# Swapping side chains on a minibinder against a DUF327 protein

The target is a DUF327 domain-containing protein from Bacillaceae.

Target sequence: MKINQDIRIAADKQNIRHQEAPSSAGSFRNAVLKESGQMKVSQLNQMIAELEAAGSRLSRSRNFQDLAKVKGLVKKIVQEAVDYGMQLKESKSWDYQGNSRSHKLIEQIDDKLIVLTEDLVKKEKTAIDILGTVGEIKGMLVNLYI

Starting binder: PTYLAAMIANLIRFTEQQPKAGRRKVRRLLRRTRRLARRVEAGEIDPDAAQREFIRLVDRVFAELD

Here is the predicted structure of the unmutated complex.
């Protein structure tokens, strides 16, 4: 079969270049899965940086458009982190405890988004409060995919 | 001017920034916020309770915008 033959040829080239595992087929498959996961994590880290920038802008502007941007970015990151977790399940790295932990983290993130709205609306809340809440959300989001 | 009056001004600007699909939802939030402000001015509702209700309305509308 051409597909299987092409996979073996690619694996041989990868092994020569990186001097990896004795099993060519297994080593190639593991290298492809590892590289795909590294690209997804890099994408998620980039989205976290966008969230930090949006949070900084929100702390200064205190307007609903910037709040909508922050909330939208958070939801997008959660979705991408969940998609990454499903790829881990296909690689047999997922366990029962990992799924339960992710659901709890998502619930905590939702609670912090409510706190963020309070930080914006309440007269006594400041830019420091908004930045603090965004920082807490960032930490929880990173925990979803690392 | 009350804190809800400032929020109403902010919501008017936000409505203008929304694409057509989201504008109806933000206008409903704006209408409900004006009602809360009137009830506070009339002494029908405590200002802190009105702020809590406003926060709930904002969170619900933002969940619907996505």
């Amino acid at each position: 079969m051409k597909i299987n033959q092409d996979i073996r040829i690619a694996a041989d080239k990868q092994n020569i270049r990186h001097q990896e595992a004795p099993s060519s087929a297994g080593s190639f498959r593991n290298a492809v899965l590892k590289e795909s996961g590294q690209m997804k994590v890099s994408q998620l880290n980039q989205m976290i940086a966008e969230l930090e920038a949006a949070g900084s802008r929100l702390s200064r502007s205190r307007n609903f458009q910037d709040l909508a941007k922050v909330k939208g970015l958070v939801k997008k990151i959660v979705q991408e982190a969940v998609d990454y977790g499903m790829q881990l399940k296909e690689s047999k790295s997922w366990d029962y405890q990992g799924n339960s932990r992710s659901h709890k983290l998502i619930e905590q993130i939702d609670d912090k988004l409510i706190v963020l709205t309070e930080d914006l609306v309440k007269k006594e809340k400041t830019a420091i409060d908004i930045l603090g809440t965004v920082g807490e959300i960032k930490g929880m989001l990173v925990n979803l995919y690392i | 001017p009350t804190y809800l009056a400032a929020m109403i001004a902010n919501l008017i600007r936000f409505t203008e920034q929304q694409p057509k699909a989201g504008r109806r939802k933000v206008r409903r939030l704006l209408r409900r916020t004006r009602r809360l402000a009137r009830r506070v001015e009339a002494g029908e509702i405590d200002p802190d309770a009105a702020q809590r209700e406003f926060i709930r309305l904002v969170d619900r509308v933002f969940a619907e915008l996505d």

All structures and outcomes described here were computed, and none has been confirmed by experiment.

## Step 1: Position 17

Swapping Q to H at position 17, in the binder's first helix, left predicted affinity about level. The glutamine had rested against the target's Q65, and the histidine kept that contact while adding a hydrogen bond. That bond brought no clear benefit, and the starting design remained the parent.

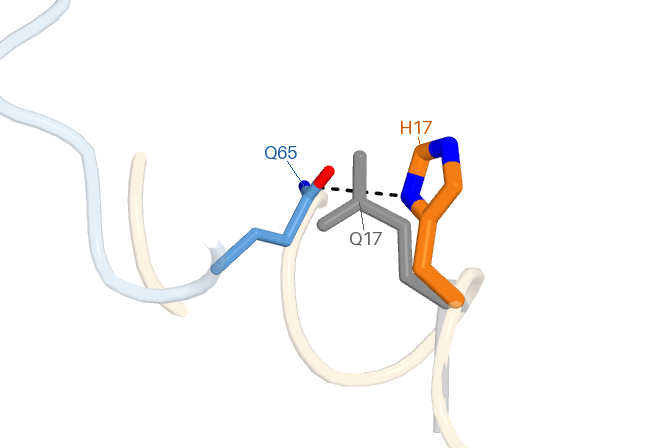
Q to H at binder position 17 beside the target's Q65, with the old side chain gray, the new one orange and target residues blue. Throughout, dashed lines are the polar contacts of just the one model drawn; some don't hold up in repeat predictions, and the text doesn't count them.

## Step 2: Position 14

With F to W at position 14, also in helix 1, the design scored about the same as the parent. The phenylalanine had lain against the target's F64, Q65 and A68, whereas the tryptophan met only F64 and Q65. The site apparently tolerated a bigger ring without profiting from it, and F14 stayed.

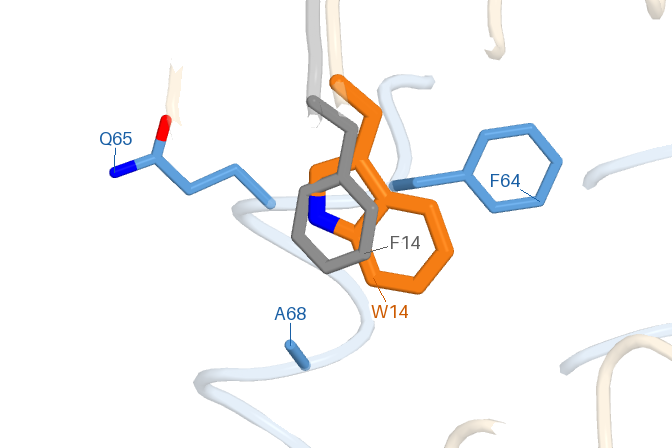
F to W at binder position 14, with the target's F64, Q65 and A68.

## Step 3: Position 62

F to S at position 62, in helix 3, produced a large predicted loss. The parent's ring had covered the target's F64, L67, A68 and K71, a patch offering plenty of nonpolar surface. The variant could not be placed reliably on the target, perhaps because a small, polar serine left that patch bare. It was discarded.

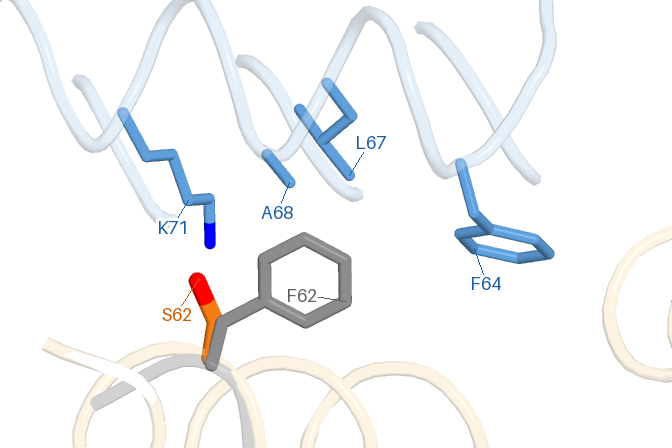
F to S at binder position 62, laid onto the parent's pose, with the target's F64, L67, A68 and K71.

## Step 4: Position 11

Predicted affinity fell sharply with L to E at position 11. This helix 1 leucine had sat against the target's F64, and the glutamate variant yielded no trustworthy model of the complex. Burying a carboxylate against an aromatic face is costly, which may explain the result. L11 was retained.

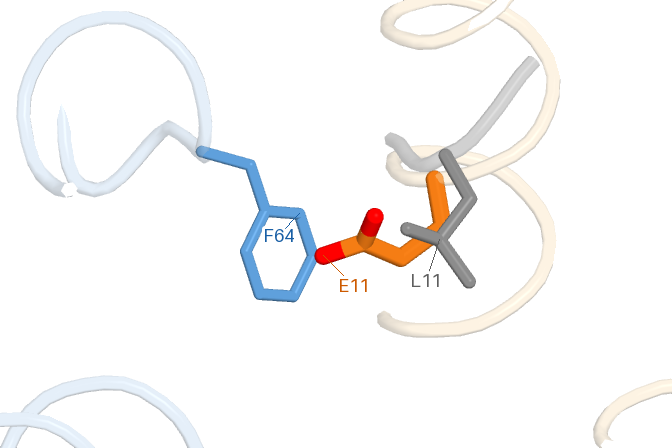
L to E at binder position 11, laid onto the parent's pose, with the target's F64.

## Step 5: Position 54

The swap of F to L at position 54, in helix 3, gave a predicted gain. The phenylalanine had touched the target's F64 and V121, while the leucine touched only V121. Elsewhere, the binder's N10 and Q51 formed hydrogen bonds to the target backbone at F64 and K123, respectively, and its I55 reached the target's K122, although binder M7 lost V121.

I suspect the smaller side chain let the helices settle more comfortably on the target. This variant became the parent.

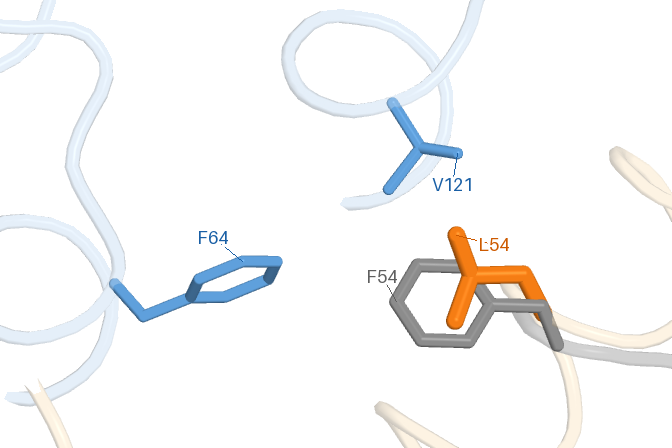
F to L at binder position 54, with the target's F64 and V121.

## Step 6: Position 10

N to D at position 10, in helix 1, was expected to help. The aspartate gave up the asparagine's hydrogen bond to the target backbone at R62, but kept the one at F64 and still nestled against N63 and F64. The binder's M7 and I55 also picked up the target's V121 and T117, respectively.

A short carboxylate is a good acceptor for a backbone NH near the start of a helix, where F64 lies, so the remaining bond may have suited it better. D10 was carried forward.

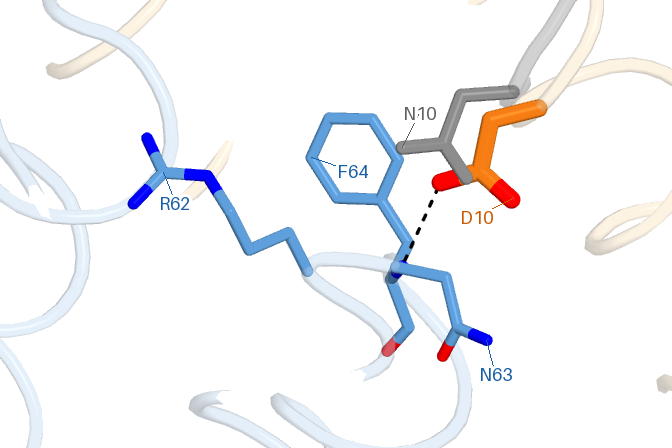
N to D at binder position 10, with the target's R62, N63 and F64.

## Step 7: Position 10

Changing D to E at position 10 lowered predicted affinity. The glutamate still touched the target's F64 but lost both the backbone hydrogen bond and the contact with N63. The M7 and I55 contacts that the binder had just gained also vanished. Since the charge was unchanged, the extra methylene probably put the carboxylate out of position. The parent kept D10.

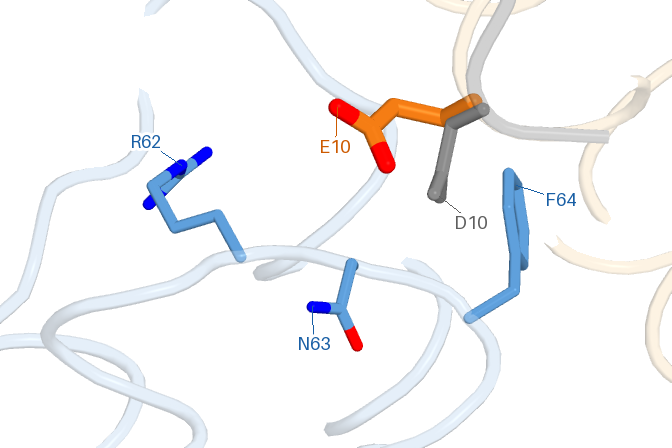
D to E at binder position 10, with the target's R62, N63 and F64.

## Step 8: Position 3

Y to W at position 3, near the start of helix 1, made little predicted difference. The tyrosine had hydrogen-bonded to the target backbone at L120 and V121 and leaned on V121, K122 and K123. The tryptophan merely grazed V121 and K123, suggesting that the tyrosine's many contacts were worth less than they looked. The swap was not adopted.

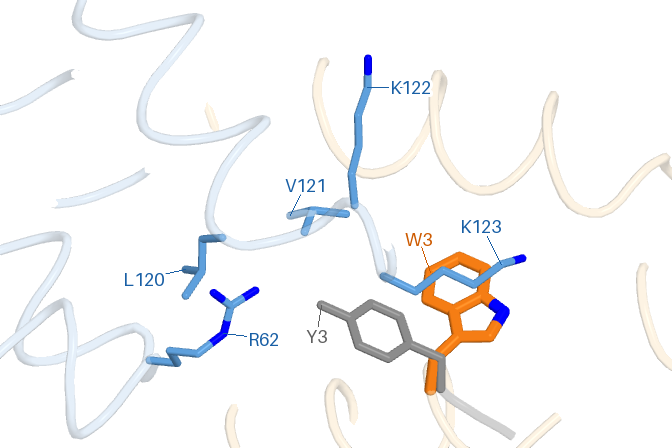
Y to W at binder position 3, with the target's R62 and L120 through K123.

## Step 9: Position 14

The variant with F to L at position 14 scored far below the parent. Leucine stayed on the target's F64 and Q65 but missed A68, and the binder's Y3 and Q51 lost their hydrogen bonds to the target backbone at L120 and K123, respectively.

Tryptophan had also missed A68 without a penalty, so that contact alone was an unlikely cause. A broad aromatic face seemed the more important feature, and F14 remained.

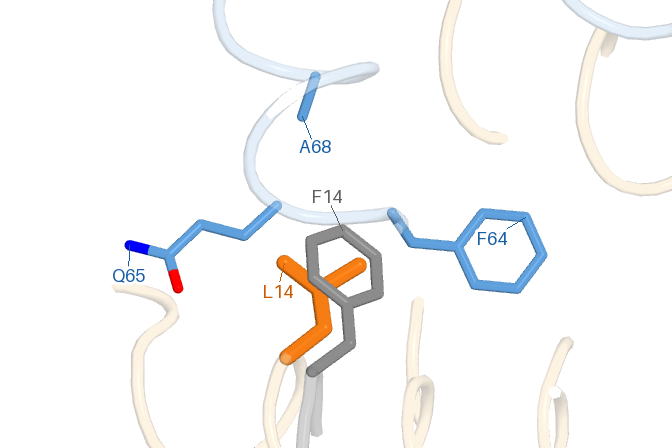
F to L at binder position 14, with the target's F64, Q65 and A68.

## Step 10: Position 3

Predicted affinity hardly moved with Y to F at position 3. Without the hydroxyl, the hydrogen bonds to the target backbone at L120 and V121 disappeared, and the ring only brushed V121. As with tryptophan, shedding the tyrosine's contacts appeared to cost little. The parent was unchanged.

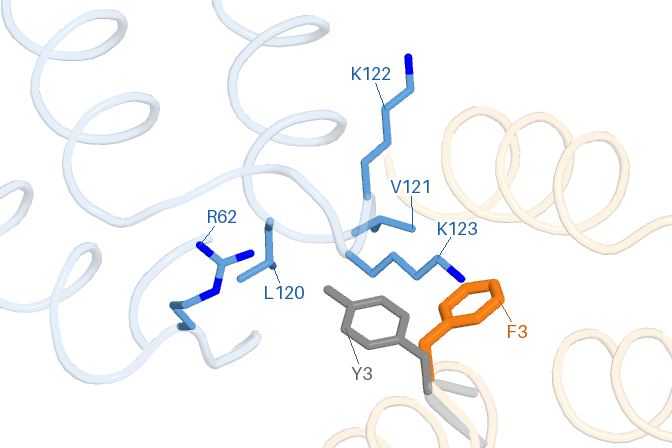
Y to F at binder position 3, with the target's R62 and L120 through K123.

## Step 11: Position 18

Q to R at position 18, in the loop after helix 1, was expected neither to help nor to hurt. The parent's glutamine made only glancing contact with the target's Q65, and the arginine just skimmed Q65 and A68. The position was probably too peripheral for the added charge to matter, and Q18 stayed.

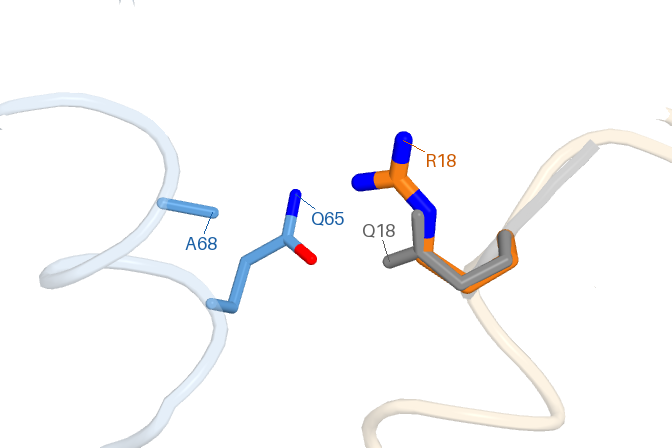
Q to R at binder position 18, with the target's Q65 and A68.

## Step 12: Position 3

Predicted affinity rose with Y to R at position 3. Of the tyrosine's contacts, the arginine kept the hydrogen bond to the target's V121 backbone and the packing against K123. The binder's M7 shifted from the target's F64 to L120 and its Q51 gained K122, while its Q17 and I55 lost Q65 and T117, respectively.

A flexible, charged donor may suit a backbone carbonyl at the end of a target helix better than any of the rings did, though the contacts alone did not establish why. This design became the new parent.

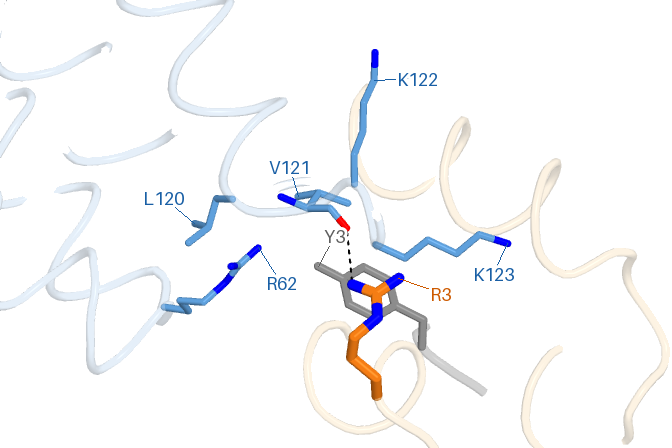
Y to R at binder position 3, with the target's R62 and L120 through K123.

## Step 13: Position 58

After V to F at position 58, in helix 3, the design scored level with the parent. The valine had contacted the target's F64 and T117, whereas the ring left T117 and spread over F64, L67, A68 and K71. The binder's F62 lost L67 at the same time, so the two rings may simply have shared one patch. V58 was kept.

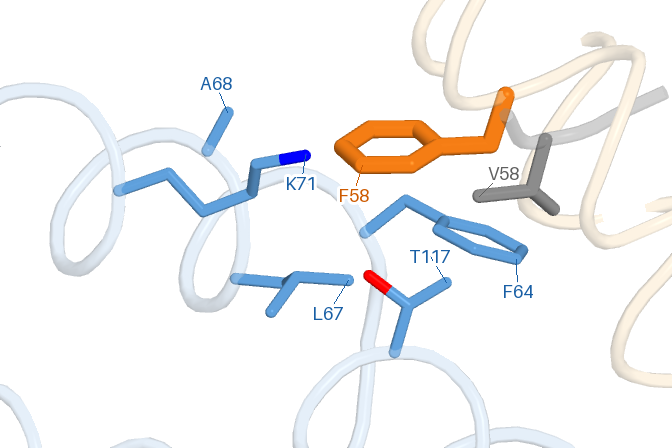
V to F at binder position 58, with the target's F64, L67, A68, K71 and T117.

## Step 14: Position 10

D to L at position 10 was expected to hurt badly. Leucine retained contact with the target's F64, but lost N63 and had no side-chain group with which to bond to the backbone. Together with the glutamate result, this pointed to a need for a short, polar acceptor. The parent held on to D10.

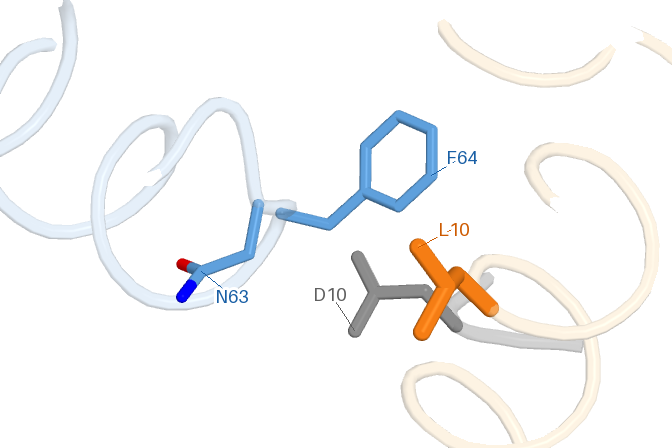
D to L at binder position 10, with the target's N63 and F64.

## Step 15: Position 11

L to F at position 11 brought no appreciable predicted change. Both side chains lay against the target's F64, and a new salt bridge between binder D66 and target K75 made no evident difference. Given the earlier glutamate result, the position seemed to need hydrophobic character more than a particular shape. The swap was set aside.

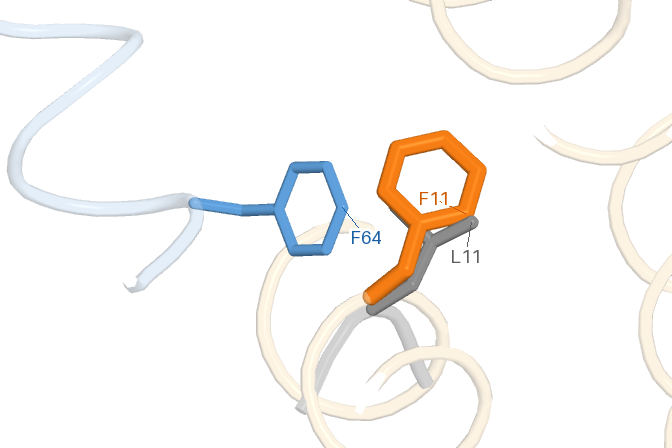
L to F at binder position 11, with the target's F64.

## Step 16: Position 62

With F to V at position 62, predicted affinity stayed roughly where it was. Valine kept the target's A68 and K71 but lost L67. The binder's D59 gained a salt bridge to target K71 and a hydrogen bond to T117, while its D10 lost the bond to the F64 backbone, changes that may have offset each other.

Serine had been far more damaging in an earlier parent, so a nonpolar side chain probably mattered more here than a ring. F62 stayed in place.

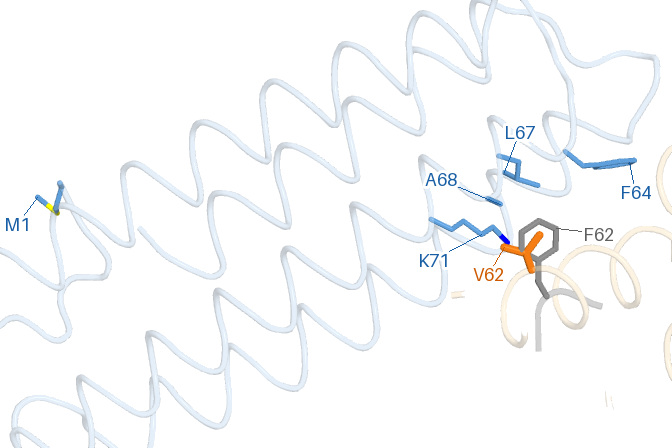
F to V at binder position 62, with the target's F64, L67, A68 and K71.

## The best design and what the target wants

The best design was the one from step 12, combining F to L at position 54, N to D at position 10 and Y to R at position 3. It scored far above the starting binder, and its interface was modelled with confidence.

Final binder: PTRLAAMIADLIRFTEQQPKAGRRKVRRLLRRTRRLARRVEAGEIDPDAAQRELIRLVDRVFAELD

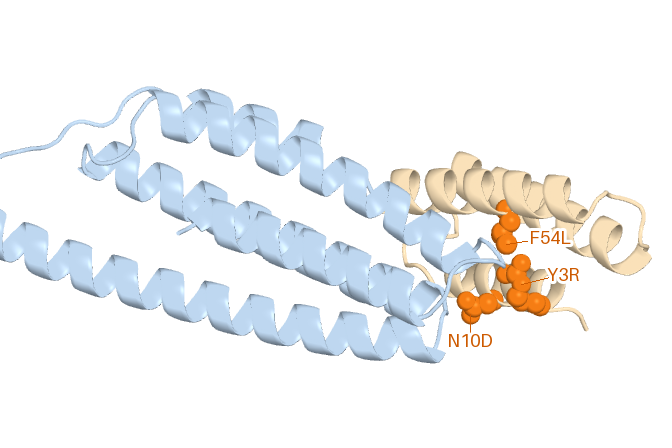
The final complex, with the target pale blue, the binder pale orange and the side chains that differ from the start as orange spheres.

The predictions favored a hydrophobic face, built from binder helices 1 and 3, covering the target's F64 and V121 and extending to L67 and A68. On the binder, that meant an aromatic ring at position 14, leucine or phenylalanine at 11, and phenylalanine or valine at 62. Extra bulk earned nothing at 58, and leucine was preferred to phenylalanine at 54.

Around that face, the predictions favored polar side chains that reached the target's backbone: a short aspartate at binder position 10 for F64, and arginine at 3 for V121. The swaps at 17 and 18 mattered little. The choices to avoid were glutamate at 11, serine at 62, leucine at 14, and a longer acid or a nonpolar side chain at 10.